User: The target is the ricin B-type lectin domain of Ricinus communis agglutinin: PEPIVRIVGRNGLCVDVTGEEFFDGNPIQLWPCKSNTDWNQLWTLRKDSTIRSNGKCLTISKSSPRQQVVIYNCSTATVGATRWQIWDNRTIINPRSGLVLAATSGNSGTKLTVQTNIYAVSQGWLPT

The starting antibody Fv, numbered sequentially along each chain: VH: QITLKESGPTLVKPTQTLTLTCTFSGFSLSTAGTTESWIRQPPGKALEWLASIYDDDEKEYNPSLKSRLTVTKDTSKNQVVLTMTNMDPVDTATYYCARSGPFNEYYWGQGTLVTVSS VL: DIQMTQSPSSLSTSVGDRVTITCRASQDIRISLAWYQQKPGKAPKLLIYDADILQSGVASRFSGSGSGTDFTFTISSLQPEDVATYFCQQDFDTPWTFGQGTKLEIK

Structure prediction before any mutation:
């Protein structure tokens, strides 16, 4: 089974597809967690190591620190840009780049990036 | 079409402060997911990164030059400004602004040569 | 600081030949490596990012490979318009640093 979860980060905010828009390249943000069935905070943890909302993939735009994480078509995305591991210590890492999912601010609307792993609060995530 | 243009003085005397402006056309600096950078290239030498300013207004500076550099963004004027204090002849270079965004959007200005001499 | 060392510093070869340029990082940068082309009096042009991904609009004869500390840039069949200086750049950790460049000429 492939669970469908919300992903909670710093300040109790959720990983959210900005503005409920699913066009390729749309930024991923921190946003107040919803309790409804809107797809933009619901993520399927696939066996192929992709993390999908509304059938599209959580994707790094470039394998360098501070680069944005976006929603993108899983089939046409760059090889390895859509793969993630969720570690027991609440780290979500892209193995190809070695960079981790991060929110450098705790405010609603903060766009998510990848960063060098320093196990900071900004880099802690809990699937629920 | 997106263009970047560097402007500012082309001749600066030692110890003076250099101020360079990068003006963006065809794209708004208020657009999320972008990073603006200043990079210089001394004649015949490698490129050297100076500073970056991110869409959340966070800034990073080359540590070797950090005390001399300030970068700011003015979204209402669609401009990014670099200030570099205490100029020296070794700072003679072509100064570029550059912009990167999601999906490998990379744009460079044409560059402006700044000569530092007495 | 992460130093980027290119070899060779210059290269002269014939149209149609395979060109190989290498770049070594002083420490592990994973895949955070780009290749640029610069012609005299012009700004650098990005060819390859993330070590091996071709930038949109760039000819398929250009390619990159490597990870960690050792990276290779290849032109499969040199064309006259490829005369330029080529550099690598790491963007793994600040300061972002560039290789010293390889000047490519046609003999």
């Amino acid at each position: 089974p492939e669970p469908i979860v919300r992903i909670v980060g710093r300040n109790g905010l959720c990983v959210d597809v900005t503005g409920e828009e699913f066009f390729d390249g749309n930024p991923i943000q921190l946003w107040p967690c919803k309790s409804n069935t809107d797809w933009n905070q619901l993520w399927t943890l696939r066996k192929d190591s992709t993390i999908r909302s509304n059938g599209k993939c959580l994707t790094i735009s470039k394998s360098s620190p501070r680069q944005q994480v976006v929603i993108y078509n899983c089939s046409t995305a760059t090889v390895g840009a859509t793969r993630w591991q969720i570690w027991d210590n609440r780290t979500i890492i892209n193995p190809r780049s070695g960079l981790v999912l991060a929110a450098t601010s705790g405010n609603s609307g903060t766009k998510l990036t990848v960063q060098t792993n320093i196990y900071a609060v900004s880099q802690g995530w809990l699937p629920t | 079409q997106i263009t970047l243009k560097e402007s500012g003085p082309t001749l600066v005397k030692p110890t003076q402060t250099l101020t360079l402006t990068c003006t963006f056309s065809g794209f708004s600096l208020s657009t999320a997911g972008t990073t603006e950078s200043w990079i210089r290239q001394p004649p015949g030498k490698a490129l050297e990164w100076l500073a970056s300013i991110y869409d959340d207004d966070e800034k990073e500076y080359n540590p070797s030059l950090k005390s001399r550099l300030t970068v700011t963004k003015d979204t209402s004027k669609n401009q990014v400004v670099l200030t570099m204090t205490n100029m020296d002849p070794v700072d003679t270079a072509t100064y570029y602004c550059a912009r990167s965004g999601p999906f490998n959007e990379y744009y460079w200005g044409q560059g402006t040569l700044v000569t530092v001499s007495s | 600081d992460i130093q980027m060392t290119q070899s060779p510093s210059s290269l002269s070869t014939s149209v149609g030949d395979r060109v190989t340029i290498t770049c070594r990082a002083s420490q592990d940068i994973r895949i955070s490596l780009a290749w640029y082309q610069q012609k005299p009096g012009k700004a650098p042009k990005l060819l390859i990012y993330d070590a091996d991904i071709l930038q949109s609009g760039v000819a398929s004869r250009f390619s990159g490979s490597g990870s960690g500390t050792d990276f290779t840039f290849t032109i499969s069949s040199l064309q006259p318009e490829d005369v330029a200086t080529y550099f690598c750049q790491q963007d793994f950790d600040t300061p972002w640093t560039f290789g010293q460049g390889t000047k490519l000429e046609i003999k």

Model: All structures and binding effects here are predictions from modelled interfaces, not measurements.

User: What does VH Asp56→Gln do in the first trial?

Model: It is predicted to be tolerated, with no gain, so the starting Fv remains the working design. The aspartate has no stable contact with the target. The glutamine variant cannot be placed reliably, leaving no contacts to interpret.

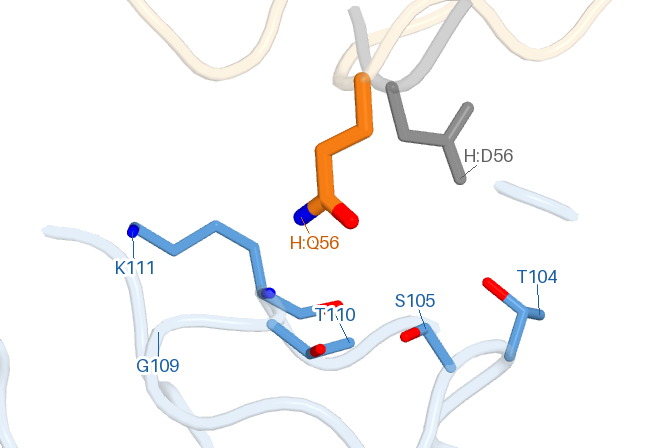
VH Asp56→Gln near target Thr110 and Lys111, with the old side chain gray, the new one orange and target residues blue. Only one of the repeated predictions is pictured each time, with dashes for its possible hydrogen bonds; only those that persist from model to model count as bonds in the text.

User: And VH Pro102→Leu, in CDR-H3?

Model: Predicted affinity is about the same, and proline stays. Proline only grazes target Ser61 and Gln68, whereas leucine rests against Gly25 and Val70. Neighbouring VH Phe103 loses its own contact with Val70, so one contact may simply replace another.

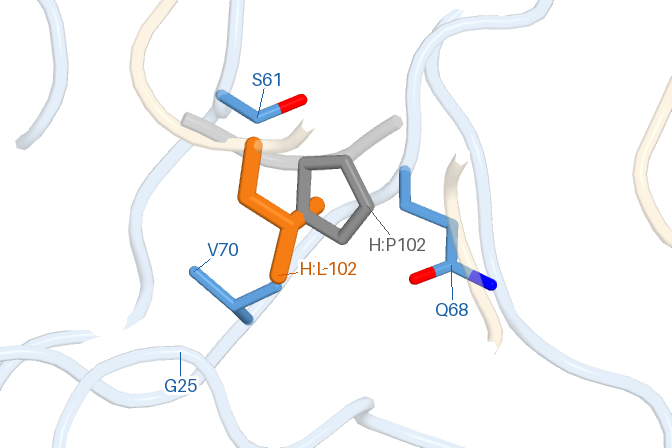
VH Pro102→Leu with target Gly25, Ser61, Gln68 and Val70.

User: What about VL Phe92→Tyr, in CDR-L3?

Model: It comes out level in the prediction and is not kept. Both rings skim target Pro65 and Thr116, and tyrosine also brushes Leu99, but its hydroxyl finds no hydrogen-bond partner on the target.

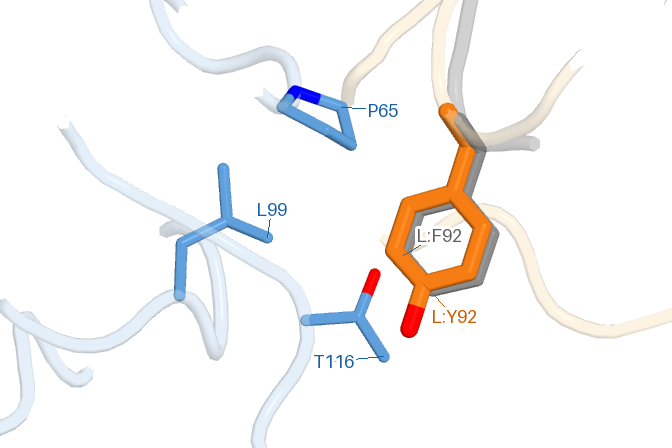
VL Phe92→Tyr with target Pro65, Leu99 and Thr116.

User: Suppose VL Phe92→Trp comes with VH Ala32→Pro?

Model: The pair is predicted to strengthen binding, and both edits enter the working design. The larger indole ring lies against target Leu99, plausibly burying more hydrophobic surface. VH Pro32, in CDR-H1, only brushes target Gln68, as alanine does. Neither edit can be credited separately.

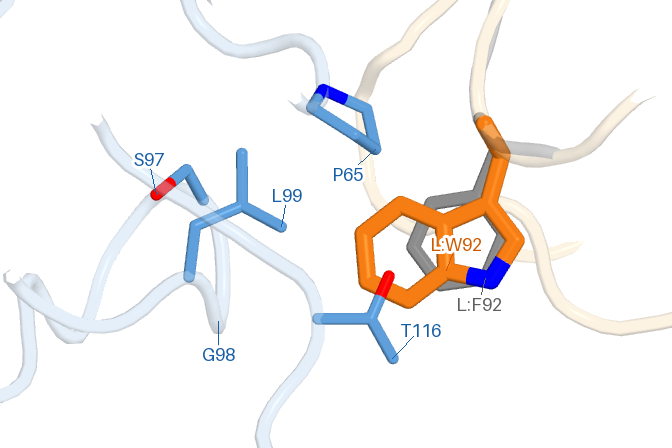
VL Phe92→Trp with target Pro65, Leu99 and Thr116.

User: How do VH Pro32→Leu and Asn104→Glu fare with VL Ile31→Tyr and Asp50→Ala?

Model: They are predicted to be severely damaging and are dropped. No reliable complex emerges, so only the old contacts offer clues. VL Ile31 fits against target Ser63, Arg96 and Ser97, VL Asp50 hydrogen-bonds to target Ser63, and VH Asn104 to the backbone of target Ser61. Alanine cannot supply the aspartate's side-chain bonds, and tyrosine may be too bulky.

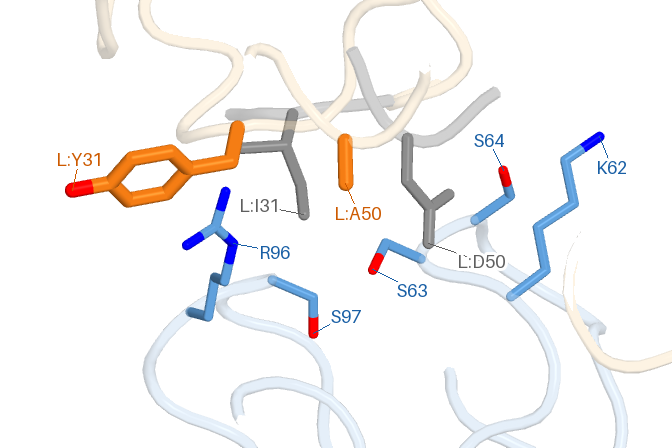
VL Asp50→Ala and Ile31→Tyr with target Lys62, Ser63, Arg96 and Ser97.

User: What happens with VH Asn104→Asp alone?

Model: Predicted affinity is slightly higher, and the edit is kept. This CDR-H3 position gives up its contact with target Lys62 and its hydrogen bond to the Ser61 backbone. Meanwhile VH Phe103 bonds backbone to backbone with Ser61 and reaches target Thr59, so the loop may be better seated.

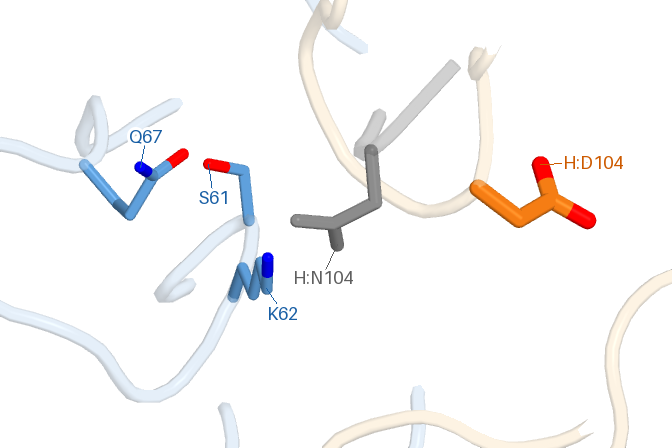
VH Asn104→Asp with target Ser61, Lys62 and Gln67.

User: And VH Pro102→Ile?

Model: It is expected to leave affinity about unchanged, so proline remains. Isoleucine settles against target Gly25 and Ser61, but other packing is traded: VH Phe103 gains target Ala77 and Thr78 while losing Val70, and VH Tyr54 leaves target Arg66. These changes may cancel.

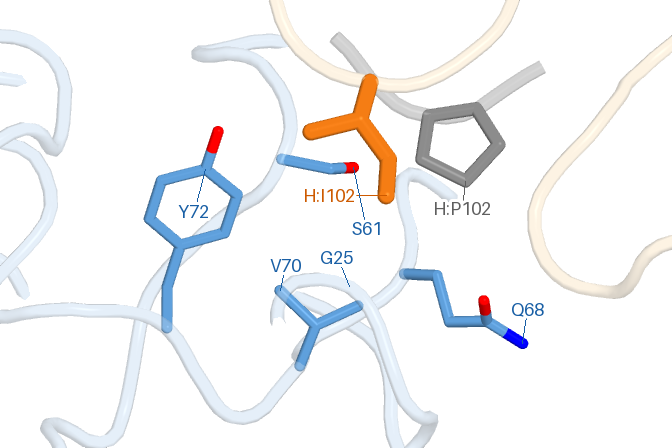
VH Pro102→Ile with target Gly25, Ser61 and Val70.

User: What comes of VH Gly33→Val with VL Ile53→Leu, Gln55→Lys and Thr94→Pro?

Model: This set comes out ahead in the prediction and joins the working design. Valine gives CDR-H1 a branched side chain against target Gln68 and Val70, where glycine offers almost nothing. In CDR-L2, VL Leu53 meets target Arg96 in place of isoleucine's contact with Thr78. VL Pro94 grazes target Arg66, and VL Lys55 makes no lasting contact. Filling space near Val70 is a plausible benefit, but the whole binder also shifts on the target, which blurs the cause.

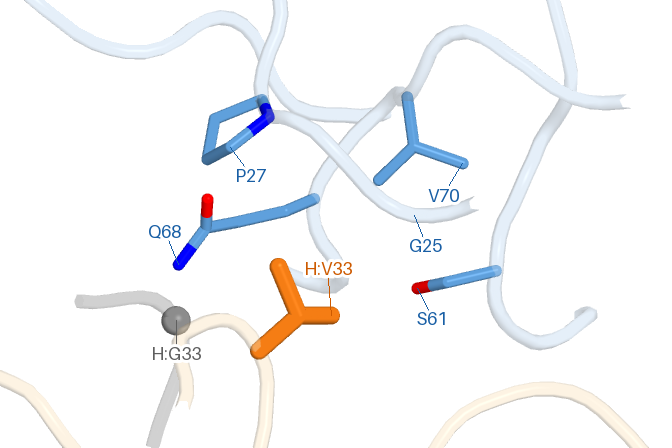
VH Gly33→Val with target Pro27, Gln68 and Val70.

User: How about VH Glu60→Asp and Pro102→Ile with VL Ser32→Ala?

Model: Predicted affinity is much higher, and all three are carried forward. VH Ile102 spans target Gly25, Ser61 and Val70, where proline reaches only Ser61. VL Ala32, in CDR-L1, sheds serine's hydrogen bonds to target Ser63 and Ser64, which may have been worth little once the cost of displacing water is paid. VH position 60 has no stable contact either way. Isoleucine alone made no difference earlier, so it may need its new surroundings, or the other edits may supply the gain.

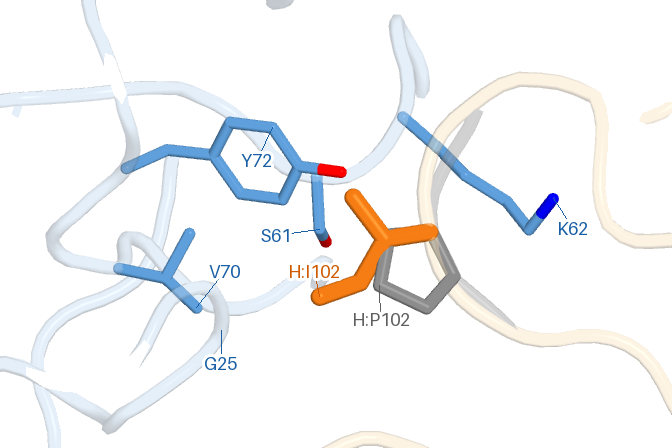
VH Pro102→Ile with target Gly25, Ser61, Lys62 and Val70.

User: What if VH Ile102→Pro is paired with VL Lys55→Glu?

Model: That is predicted to weaken binding greatly, and neither is kept. Proline retains target Ser61 but loses Gly25 and Val70, and the backbone of VH Gly101 no longer bonds to target Lys62. This supports a role for isoleucine here. The charge reversal at VL position 55 could also matter, although neither residue there holds onto the target.

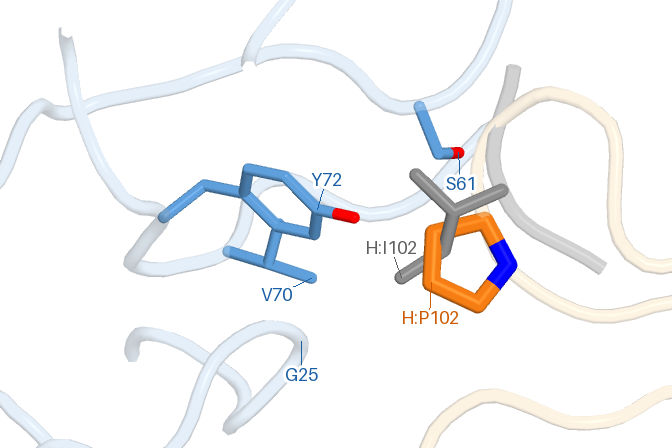
VH Ile102→Pro with target Gly25, Ser61, Val70 and Tyr72.

User: And VH Val33→Gln with VL Ile31→Leu and Asp91→Leu?

Model: The combination is expected to reduce affinity and is set aside. VH Gln33 adds a hydrogen bond to target Gln68 but loses valine's contact with Pro27. VL Leu31 keeps target Arg96 while letting go of Ser63 and Ser97. VL position 91 still bonds to target Ser64 through its backbone. The beta-branched valine and isoleucine may fit these surfaces more closely.

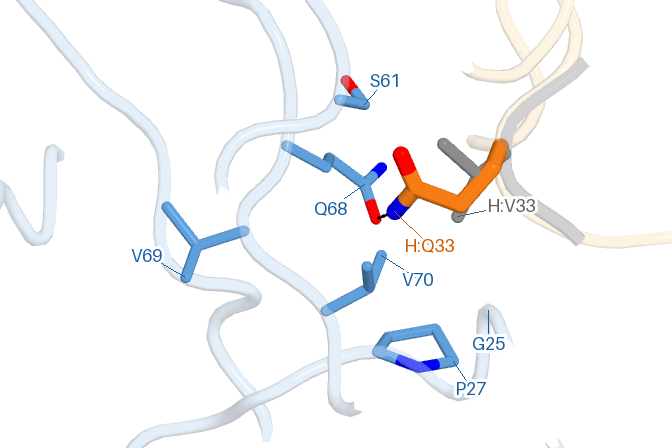
VH Val33→Gln with target Pro27, Gln68 and Val70.

User: What does VL Arg30→Leu do?

Model: It is predicted to be tolerated without benefit, so arginine stays. Leucine rests on target Gly98, whereas arginine skims Ser97, Gly98, Leu99 and Thr116. This CDR-L1 position appears peripheral.

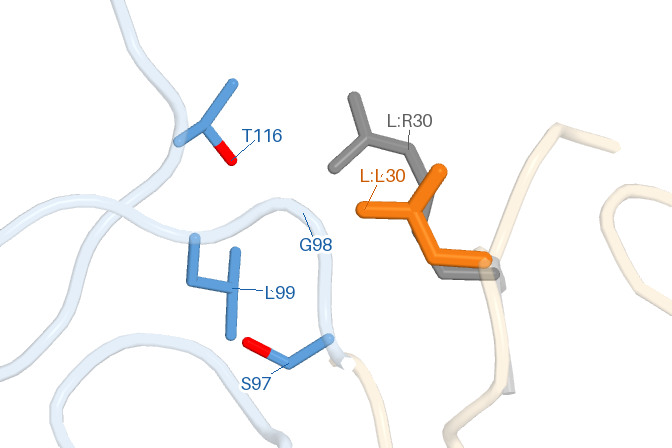
VL Arg30→Leu with target Ser97, Gly98, Leu99 and Thr116.

User: And VL Ala32→Asn?

Model: Predicted affinity is lower, so the working design keeps alanine. Asparagine hydrogen-bonds to target Ser64 and the Ser63 backbone, residues that alanine hardly reaches. However, VL Ile31 loses its packing against target Ser63 and Ser97, and VL Trp92 its backbone bond to target Arg66. The larger polar group seems to cost its neighbours more than its own bonds repay.

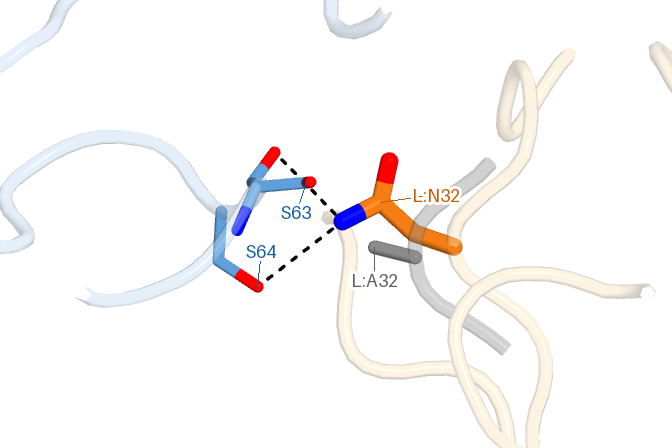
VL Ala32→Asn with target Ser63 and Ser64.

User: How does VH Pro32→Leu fare with VL Tyr49→Gln and Trp92→Tyr?

Model: This trial comes out far behind in the prediction and is discarded. VH Leu32 keeps target Pro27 and adds Phe23, but both VL positions lose contacts. Replacing the framework residue Tyr49 removes packing and a hydrogen bond at target Thr78. Replacing Trp92 removes close contact with target Pro65 and Leu99, along with the backbone bond to Arg66. Those losses probably outweigh the added contact.

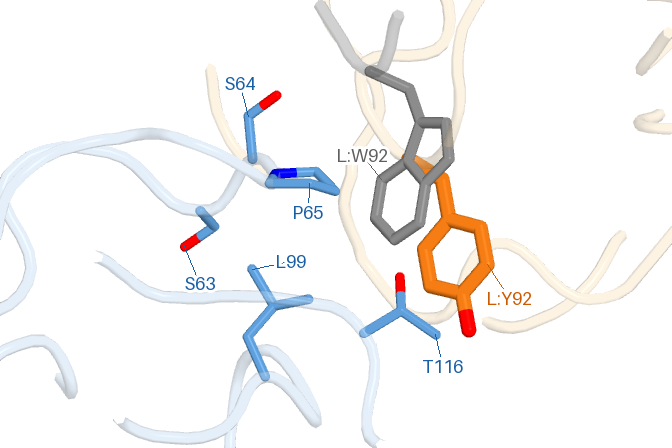
VL Trp92→Tyr with target Pro65, Leu99 and Thr116.

User: What about VH Ser100→Asp and Tyr106→Thr with VL Leu53→Ile and Pro94→Thr?

Model: They are predicted to weaken binding slightly and are not adopted. VH Asp100 forms a salt bridge with target Lys62, but the shorter VH Thr106 loses tyrosine's hydrogen bond to that lysine, and the backbone bonds from VH Gly101 and Phe103 go too. VL Ile53 adds target Thr78 to its Arg96 contact, while VL Thr94 still only grazes Arg66. The salt bridge may not fully replace the network around Lys62.

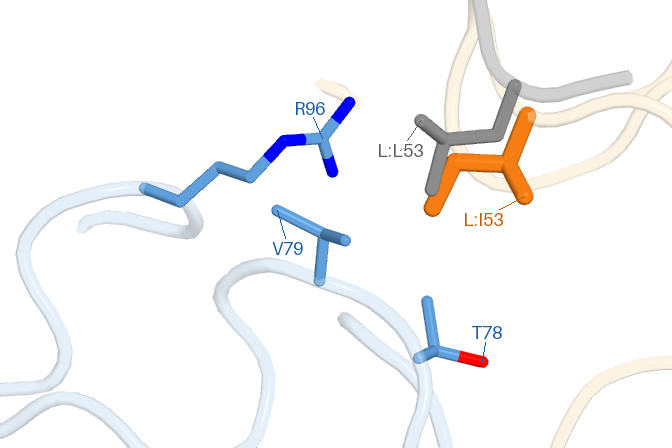
VL Leu53→Ile with target Thr78, Val79 and Arg96.

User: And VH Ser100→Gln with VL Arg30→Tyr, Ala32→Tyr and Asp52→Leu?

Model: Predicted affinity is far lower, and the working design stands. The modelled complex is too uncertain to show new contacts. Leucine cannot preserve the salt bridge from VL Asp52 to target Arg96, and a tyrosine replacing VL Ala32 may crowd target Ser63 and Ser64. The original VH Ser100 and VL Arg30 touch the target only lightly.

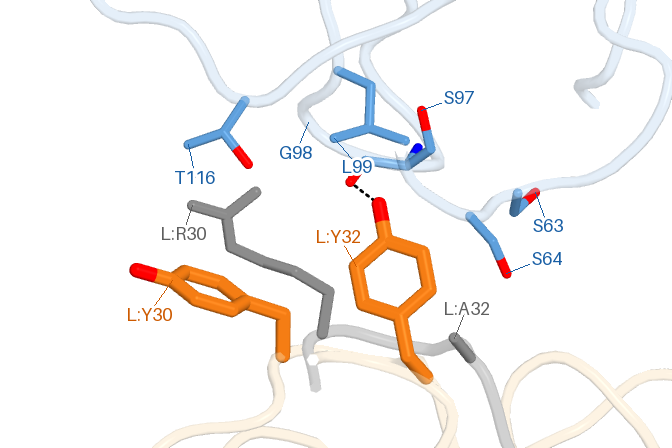
VL Ala32→Tyr and Arg30→Tyr with target Ser63, Ser64, Gly98 and Leu99.

User: What does VL Trp92→Phe do by itself?

Model: The reversal is predicted to be tolerated, with no advantage, so tryptophan stays. Phenylalanine keeps target Pro65 but loses Leu99 and the backbone bond to Arg66. That arginine also swaps salt-bridge partners, from VL Asp93 to VH Asp60. Tryptophan's extra reach therefore seems dispensable in this design.

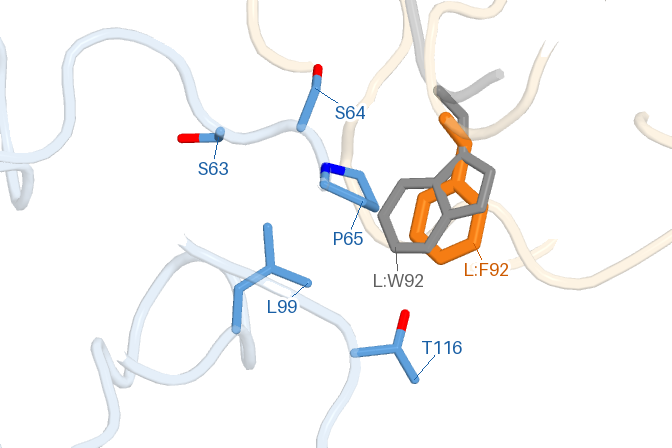
VL Trp92→Phe with target Pro65, Leu99 and Thr116.

User: And VH Ser100→Asp with VL Asp93→Ser, Pro94→Thr and Pro95→Ser?

Model: Predicted affinity hardly moves, and none is kept. VH Asp100 again pairs with target Lys62. VL Ser93 loses the salt bridge to target Arg66, but VH Asp60 takes it up and VL Thr94 leans against that arginine, which may compensate. VL position 95 has no lasting contact before or after.

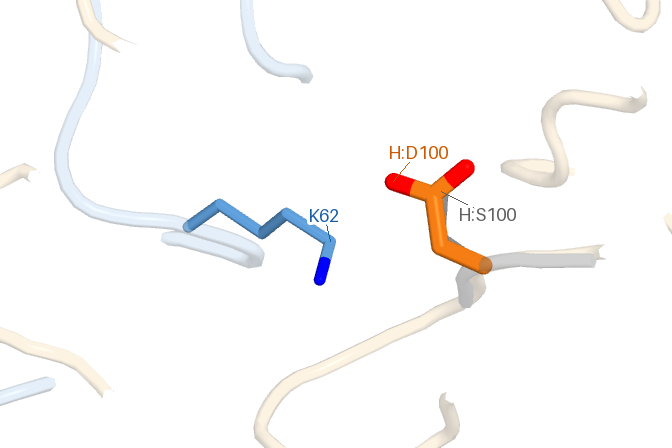
VH Ser100→Asp with target Lys62.

User: Which design is best overall?

Model: The working design from the ninth trial, whose predicted affinity is far higher than the starting Fv's. It carries VH Ala32→Pro, Gly33→Val, Glu60→Asp, Pro102→Ile and Asn104→Asp, with VL Ser32→Ala, Ile53→Leu, Gln55→Lys, Phe92→Trp and Thr94→Pro.

Its sequence is: VH: QITLKESGPTLVKPTQTLTLTCTFSGFSLSTPVTTESWIRQPPGKALEWLASIYDDDEKDYNPSLKSRLTVTKDTSKNQVVLTMTNMDPVDTATYYCARSGIFDEYYWGQGTLVTVSS VL: DIQMTQSPSSLSTSVGDRVTITCRASQDIRIALAWYQQKPGKAPKLLIYDADLLKSGVASRFSGSGSGTDFTFTISSLQPEDVATYFCQQDWDPPWTFGQGTKLEIK

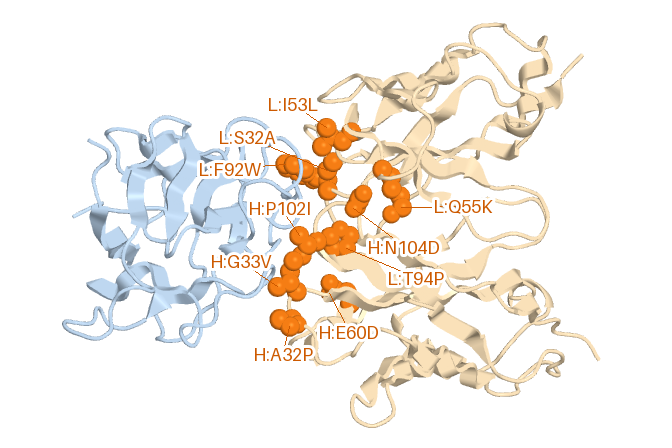
The final complex, with the target pale blue, the binder pale orange and side chains that differ from the start as orange spheres.

User: What does this target want from a binder?

Model: The predictions favor branched hydrophobic side chains, VH Val33 and Ile102, over the target patch around Gly25, Pro27 and Val70, although both arrive alongside other edits. Nearby, the ring of VH Phe103 covers target Thr59, Tyr72 and Ala77, while VH Tyr106 and the CDR-H3 backbone hydrogen-bond to target Lys62. Aspartate is slightly preferred to asparagine at VH position 104.

In VL, they favor Ile31 against target Ser63, Arg96 and Ser97, with a small alanine at position 32. The best design also keeps VL Tyr49 on target Thr78, VL Asp50 bonded to target Ser63, and acidic VL Asp52 opposite target Arg96. VL position 92 suits an aromatic ring against target Pro65, either tryptophan or phenylalanine.

The predictions disfavor asparagine at VL position 32, and combinations that add bulk there, strip those VL contacts or return VH position 102 to proline. An added hydrogen bond or salt bridge is not expected to enhance affinity when it comes at the expense of the surrounding fit.